# Mutating a minibinder against an XRE family transcriptional regulator

The target was an XRE family transcriptional regulator from Bacillota.

Target sequence: MRINMIKRRKELGLTQKDIAKKINKGRSTYASYEVGTISPSLKTSLLLKKILNSDDDIFLDTNVTQNDYKII

Starting binder: SRKEKIKKLKELEFFFDVKIIAMAGGDEYVLEKIDQVQVVFMDFTKGKISEKEAFKRLESIKSKLPPEFAKELEKLIELSKKVLN

Folding the sequences together gives this model.
């Protein structure tokens, strides 16, 4: 799970649909970036950093545990 | 306070969102419904809709979900009611 990507998107008040449109990808494709099952291309990664006003920590794939739920 | 309640609601919706995204396996229909849930919480926390309207919309979304996802949304609804009471 790319928890920082999800967190940043929600902080900006954006849906997965909103991001998918902005990067010109399908909703399920963007959802897979958030899950961490696929990686975006370099071009898409740069767009995501710009759209989310973030750095590379949005791409960090983290395990979801009970302790991870306390991060938010 | 209302500020604390809004913070707790945002936390509850975040946990729900993370869990459903992991469970959905790319199911476009389920992911669309989850986006709709997020919009309901955003509209409520911004003061655009009443509490009554927010729960009405959440129940409508729940009724359109497969059972395993509807169960998770039901948990979110019940926890949110406790936060607001």
């Amino acid at each position: 799970m790319r928890i920082n990507m999800i967190k940043r998107r929600k902080e900006l008040g954006l849906t997965q649909k909103d991001i998918a449109k902005k990067i010109n990808k399908g909703r399920s494709t963007y959802a897979s970036y958030e899950v961490g099952t696929i990686s975006p291309s370099l071009k898409t990664s740069l767009l995501l950093k710009k759209i989310l006003n973030s750095d590379d920590d949005i791409f960090l794939d983290t395990n979801v545990t009970q302790n991870d739920y306390k991060i938010i | 306070s209302r500020k604390e309640k809004i913070k707790k609601l945002k936390e509850l919706e975040f946990f729900f969102d993370v869990k459903i995204i992991a469970m959905a396996g790319g199911d476009e229909y389920v992911l669309e419904k989850i986006d709709q849930v997020q919009v309901v919480f955003m509209d409520f926390t911004k003061g655009k809709i009443s509490e009554k309207e927010a729960f009405k919309r959440l129940e409508s979304i729940k009724s359109k979900l497969p059972p395993e996802f509807a169960k998770e949304l039901e948990k979110l609804i019940e926890l949110s009611k406790k936060v607001l009471n």

All structures here were modeled, so read every effect on binding as a prediction rather than a measurement.

## 1. E11F/V39T

The first mutant combined E11F in the binder's first helix with V39T in its second. In the starting design, the initial reference, E11 lay against target I72 and V39 only grazed target T15.

With E11F/V39T, predicted affinity fell. The mutant could not be placed reliably on the target, so there were no new contacts to interpret, and neither mutation could be blamed alone. Both were dropped.

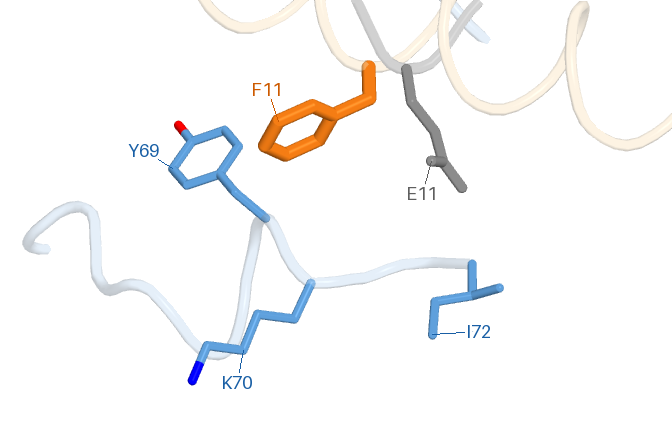
E11F near target Y69, K70 and I72, with the old side chain in gray, the new one in orange and target residues in blue. Dashes in these pictures mark polar contacts in a single prediction; some don't hold up in repeat predictions, and the text doesn't count them.

## 2. F15N

F15N put a small amide in place of a helix 1 aromatic ring that rested on target Y69 and I72.

Set against the reference, this mutant came out ahead in predicted binding. N15 still touched Y69 but no longer reached I72. Losing a contact does not itself explain a gain, though the bulky ring may have been an awkward fit beside the target's C-terminal stretch. The F15N mutant became the reference.

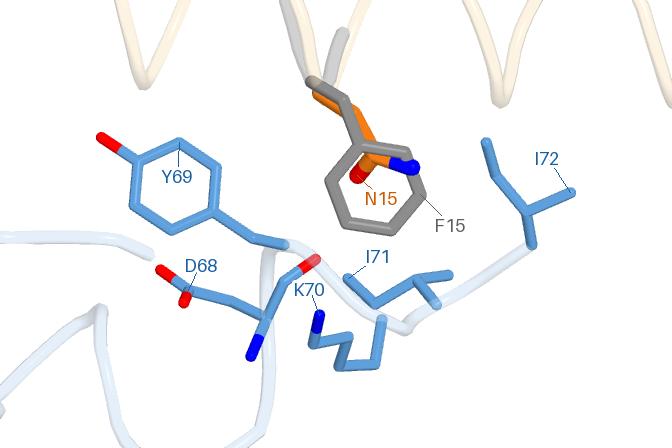
F15N beside the target stretch from D68 to I72.

## 3. V18A/E28I

Binder V18, in helix 1, nestled against target I3, I6 and Y69. E28, in helix 2, touched target S28 and hydrogen-bonded to it.

The binder bearing V18A/E28I was predicted to stick far worse than the reference, and was discarded. No dependable bound arrangement emerged. Alanine would fill less of the hydrophobic patch and isoleucine cannot make a side-chain hydrogen bond, so either mutation, or both, could have been responsible.

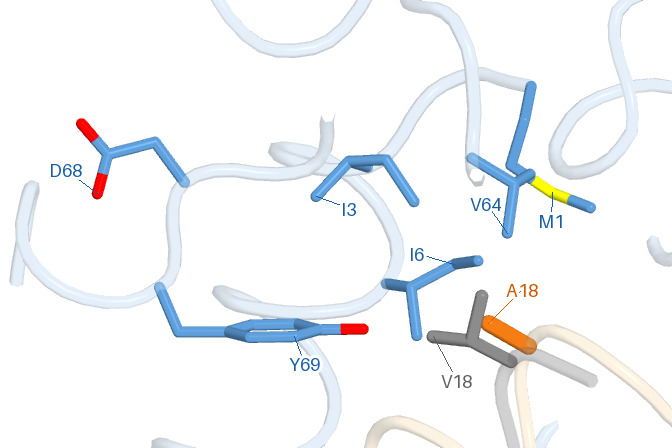
V18A with target M1, I3, I6, V64 and Y69.

## 4. Q38V

Q38 reached from binder helix 2 to hydrogen-bond with target R9, K10 and the backbone of L14, while leaning on T15. Q38V replaced it with a short, branched hydrophobe.

I'd call Q38V a heavy loser for predicted binding. The model gave no trustworthy placement, and Q38 stayed. Valine was probably too short to span the gap to this part of the target, and its branching next to the backbone is also a poor fit for a helix.

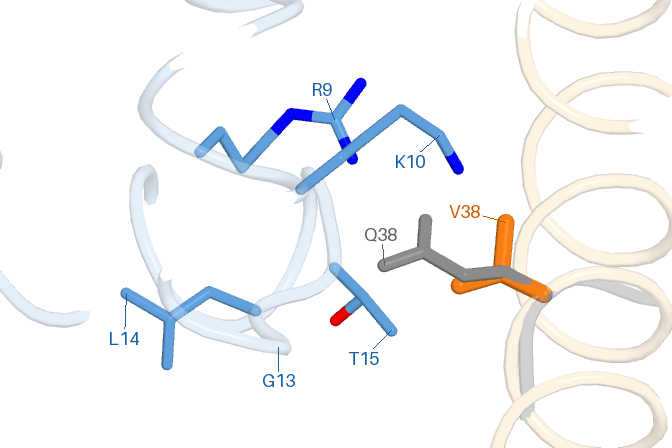
Q38V with target R9, K10, G13, L14 and T15.

## 5. V18G

V18G removed the binder side chain that met target I3, I6 and Y69, this time with no accompanying mutation.

It made computed binding much weaker and was rejected. The binder's position on the target became uncertain. The likely cost was the loss of a snug hydrophobic contact, perhaps compounded by glycine's flexibility loosening helix 1.

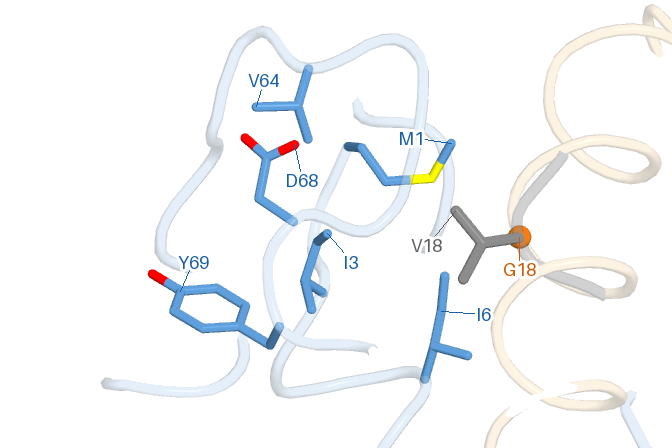
V18G among target M1, I3, I6, V64 and Y69.

## 6. A22F

A22F placed a large ring in binder helix 1, where the alanine methyl had touched target M1.

Once the binder was modified this way, its predicted affinity dropped. F22 kept M1 and added target Q66, but binder V18 lost its contact with target Y69. The ring may have displaced nearby packing to make room for itself, so an extra contact need not be a net gain. Alanine was retained.

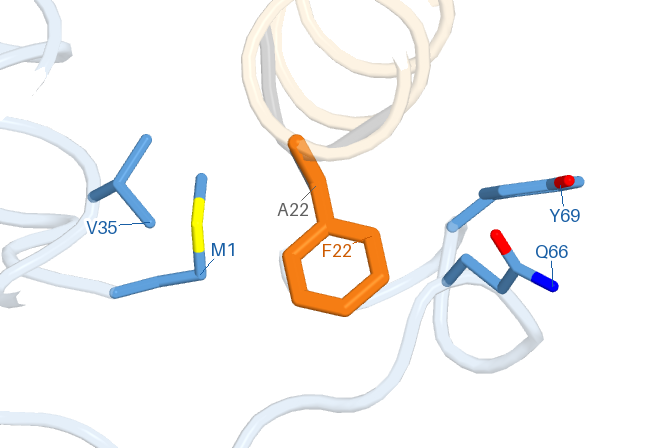
A22F with target M1, V35, Q66 and Y69.

## 7. L31M

Binder L31, in helix 2, sat against target A31. L31M kept the position hydrophobic but made it longer and more flexible.

In the predictions, L31M underperformed the reference and was not kept. M31 only skimmed target Q16 and R27. Binder I21 traded target Q16 for M1 and I6, and binder E28 gained a salt bridge to target R27. Leucine's compact branched tip probably seated better on the target helix, and the gains elsewhere apparently did not compensate.

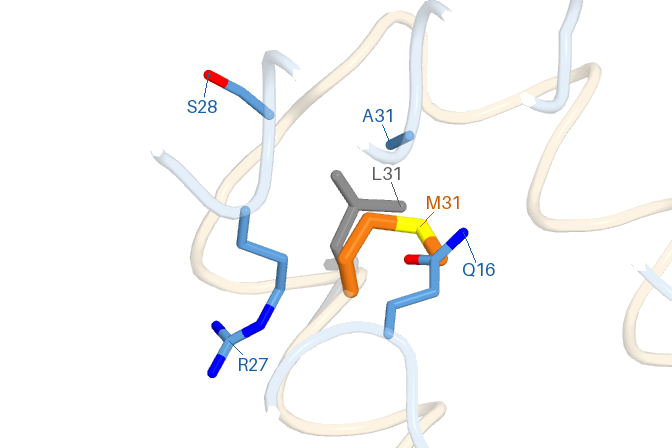
L31M with target Q16, R27, S28 and A31.

## 8. E28D/A54F

E28D shortened the binder acid that touched and hydrogen-bonded to target S28. A54F enlarged a helix 3 residue that had no persistent contact with the target.

The binder carrying E28D/A54F was expected to stick better than the reference, and replaced it. D28 formed a salt bridge with target R27, while the backbone of binder loop residue G26 took up a hydrogen bond to S28. Binder V18 lost target Y69, and F54 stayed out of the interface. The shorter acid may have let the loop settle closer, but F54 could have acted through the binder's own fold, so the credit belonged to the pair.

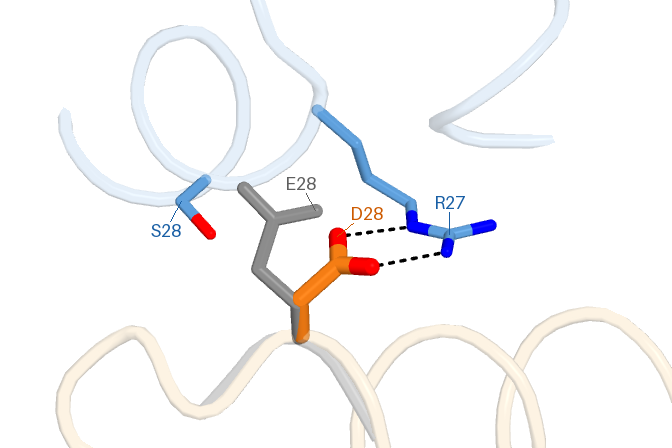
E28D beside target R27 and S28.

## 9. F14Y

F14Y added a hydroxyl to a helix 1 ring that lay across target I6, K7, K10 and Y69.

I'd count F14Y as a loser for modeled binding. Y14 held on to I6, K7 and K10 but exchanged Y69 for I72. Binder V18 regained target Y69, and the bond from binder G26 to target S28 disappeared. A polar tip may have been hard to accommodate in this largely nonpolar contact, nudging the binder aside. F14 stayed.

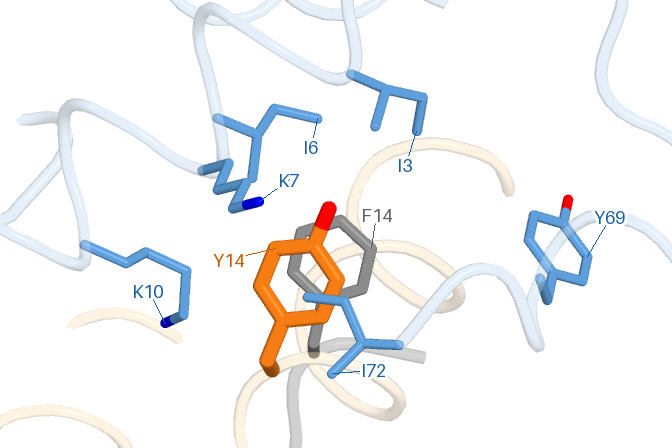
F14Y with target I6, K7, K10, Y69 and I72.

## 10. V18Y

In the current reference, binder V18 contacted target I3 and I6. V18Y gave it a much larger side chain.

The mutation made predicted binding far weaker and was dropped. Y18 touched target M1 and I3 and hydrogen-bonded to the backbone of V64, but it lost I6, and binder G26 let go of target S28. Together with the glycine result, this suggested a site sized for a modest hydrophobe, with too little room for tyrosine.

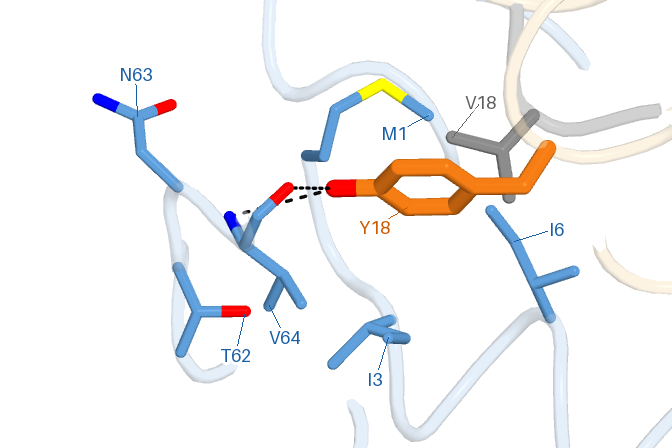
V18Y with target M1, I3, I6 and V64.

## 11. D28Y

D28Y put a neutral aromatic in place of the binder acid that paired with target R27.

Through this change, the binder's computed affinity fell sharply. Y28 made only glancing contact with target R27 and S28, and binder L31 came away from target A31. Losing the charge pair probably mattered, and the ring's bulk may also have disturbed the seating of helix 2. D28 was kept.

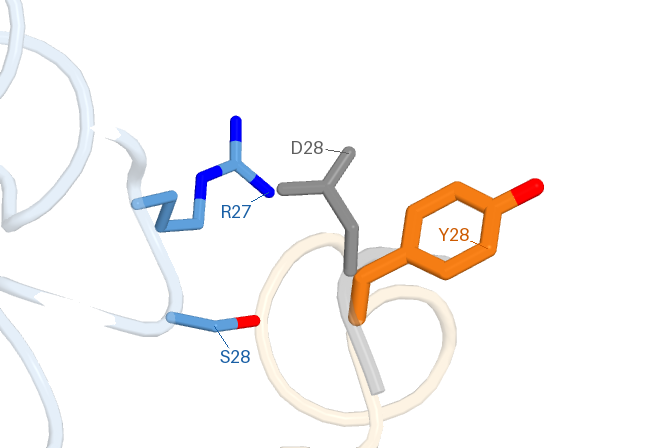
D28Y beside target R27 and S28.

## 12. D35L

Binder D35, in helix 2, touched target T15, accepted hydrogen bonds from the backbone of Q16 and K17, and formed a salt bridge with R27. D35L offered a similar shape without the charge.

Compared with the reference, D35L fell far behind in predicted binding and was rejected. No reliable complex was obtained. Target Q16 and K17 lie at the start of a helix, where exposed backbone NH groups welcome a carboxylate. Leucine could satisfy neither those groups nor the arginine, which likely explained the loss.

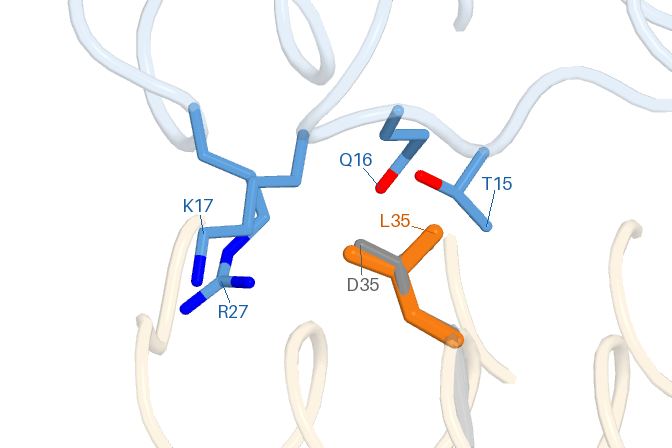
D35L overlaid on the reference's pose, with target T15, Q16, K17 and R27.

## 13. F14P

F14P introduced proline into binder helix 1, replacing the ring that covered target I6, K7, K10 and Y69.

The binder with F14P was predicted to hold the target much less well than the reference, so F14 remained. P14 reached only K10, and the hydrogen bond between binder G26 and target S28 was lost. The missing nonpolar surface was one probable cause. Proline also lacks a backbone NH and may have distorted the helix.

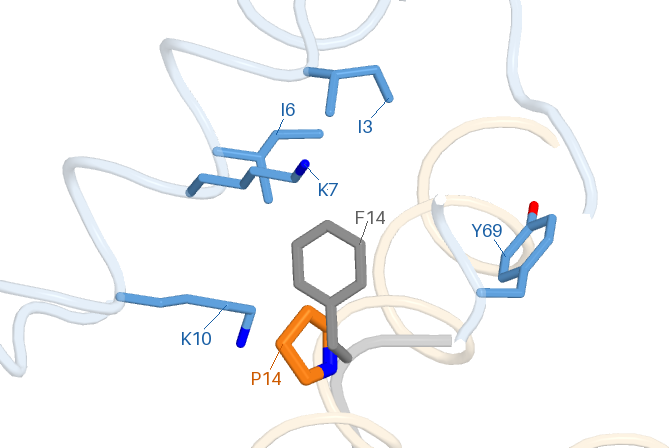
F14P with target I3, I6, K7, K10 and Y69.

## 14. M42T

M42, farther along binder helix 2, lay over G13 in a target loop. M42T made it shorter and more polar.

I'd rate M42T a big loser for expected binding, and it was not carried forward. T42 had no lasting target contact, binder Q38 slipped off target T15, and binder G26 lost its bond to target S28. Glycine has no side chain to meet a partner halfway, so methionine's length was probably needed to reach the loop.

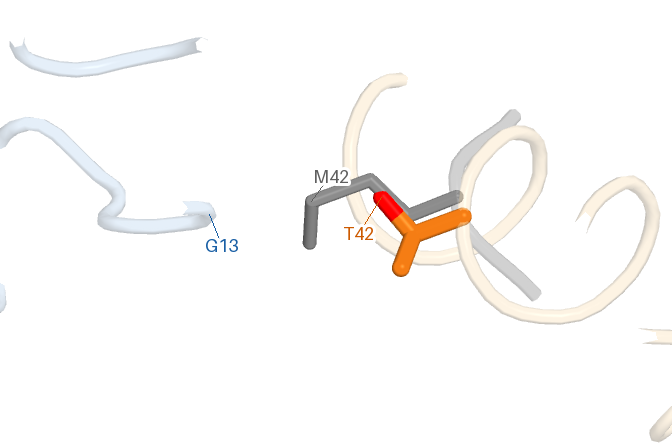
M42T beside target G13.

## 15. I34A

I34A trimmed a residue in binder helix 2 that made no consistent contact with the target.

The mutation made predicted binding stronger, and this mutant became the reference. A34 did not engage the target either, so the contacts did not explain the gain. Alanine's preference for helices, or a small change in the binder's internal packing, might have contributed.

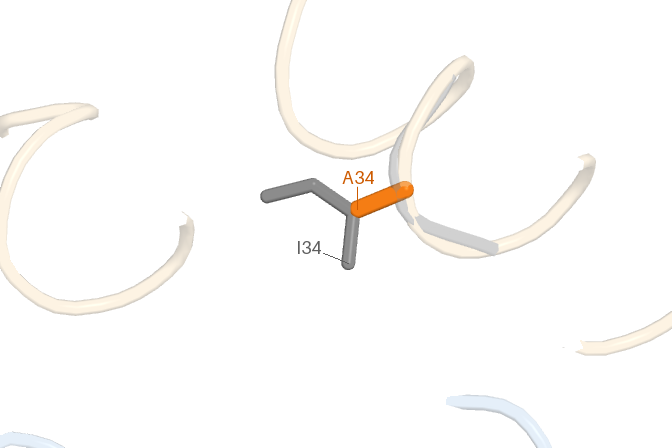
I34A in the binder, with no target residue near enough to be drawn.

## 16. Q38F

Q38F put an aromatic ring where the binder's glutamine touched target T15 and hydrogen-bonded to R9, K10 and the L14 backbone.

With Q38F in place, predicted affinity held about steady, and the reference kept Q38. F38 gave up the hydrogen bonds but spread over target K10, G13, L14 and T15, while binder F14 picked up target I3. Broad packing apparently substituted for the polar contacts. Set beside Q38V, this suggested that reaching the loop mattered more than the kind of interaction made there.

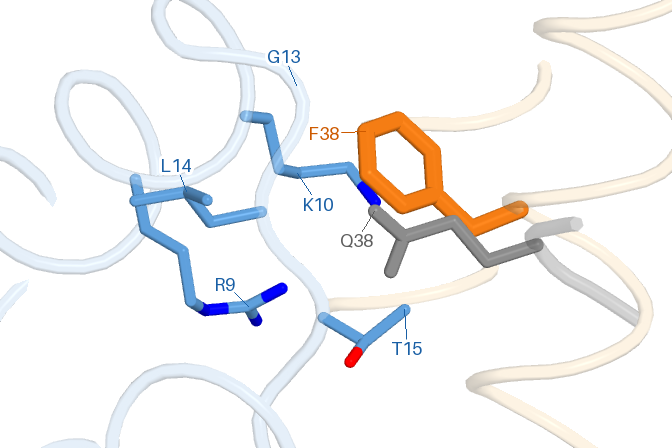
Q38F with target R9, K10, G13, L14 and T15.

## 17. N15A

By this stage, binder N15 had no regular partner on the target. N15A reduced its side chain to a methyl group.

Against the reference, N15A was roughly a match in computed binding, so N15 stayed. A15 touched target Y69 with no evident benefit. The earlier gain from F15N therefore seemed to have come from removing phenylalanine more than from anything particular to asparagine.

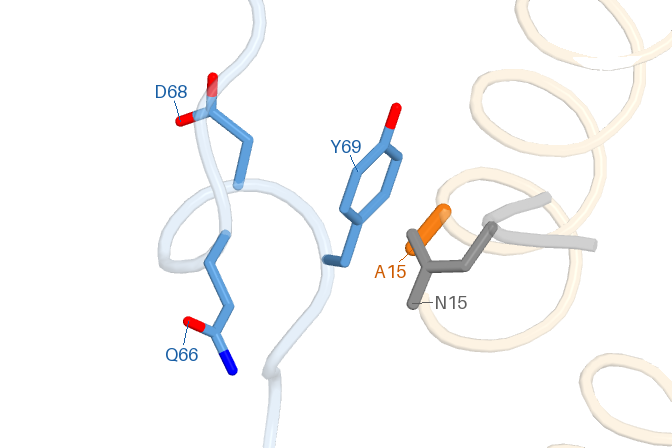
N15A with target Q66, D68 and Y69.

## 18. L31F

Binder L31 now fitted against target R27, S28 and A31. L31F replaced it with a larger, rigid hydrophobe.

The binder bearing L31F was modeled to stick far worse than the reference, and leucine was retained. F31 contacted only A31. Binder D35 lost its salt bridge to target R27 and binder G26 its bond to target S28, although binder I21 gained target M1 and I6. The ring probably wedged the surfaces apart at the expense of the neighboring polar contacts.

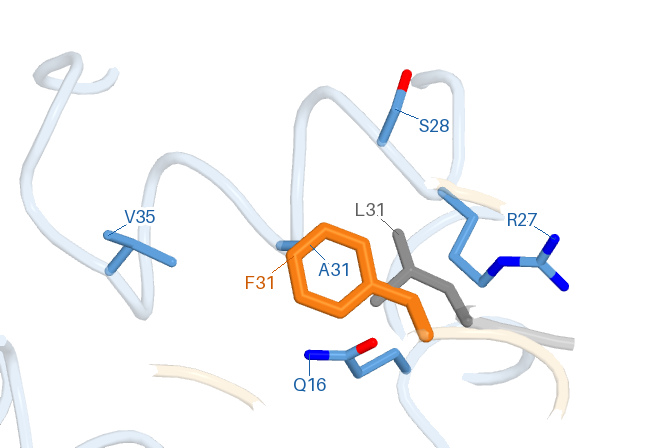
L31F with target Q16, R27, S28, A31 and V35.

## The final design and what the target wants

The best design carried F15N/E28D/I34A/A54F. It was predicted to bind far better than the starting design, and its interface was modeled with confidence.

Final binder: SRKEKIKKLKELEFNFDVKIIAMAGGDDYVLEKADQVQVVFMDFTKGKISEKEFFKRLESIKSKLPPEFAKELEKLIELSKKVLN

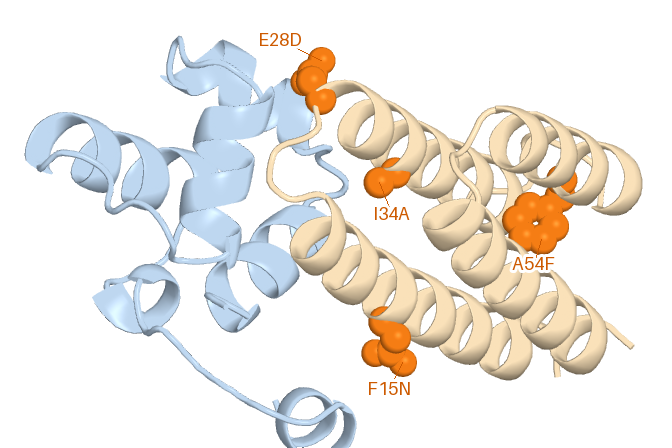
The whole final complex, with the target in pale blue, the binder in pale orange and the side chains changed by F15N/E28D/I34A/A54F as orange spheres.

On binder helix 1, the predictions favored closely fitted hydrophobes: phenylalanine at 14 against target I6, K7 and K10, valine at 18 against I3 and I6, and alanine at 22 against M1. Position 15 did better with asparagine than phenylalanine, and alanine served about as well. Binder E13 and D17 paired with target K10, D17 also with R9, and binder I21 touched target Q16, though none of these three was mutated.

On helix 2, the predictions favored acids around target R27. These were D28, the untested E32, and D35, which also bonded to the target backbone at Q16 and K17. Leucine fitted best at 31, while the target's G13 to T15 loop called for side chains with reach: glutamine or phenylalanine at 38 and methionine at 42. Away from the interface, alanine was preferred at 34, and the separate contribution of F54 remained unknown.

The changes to avoid, by these predictions, were larger aromatics at 18, 22, 28 or 31, loss of the acid at 35, short β-branched residues at 38 or 42, tyrosine or proline at 14, and glycine at 18.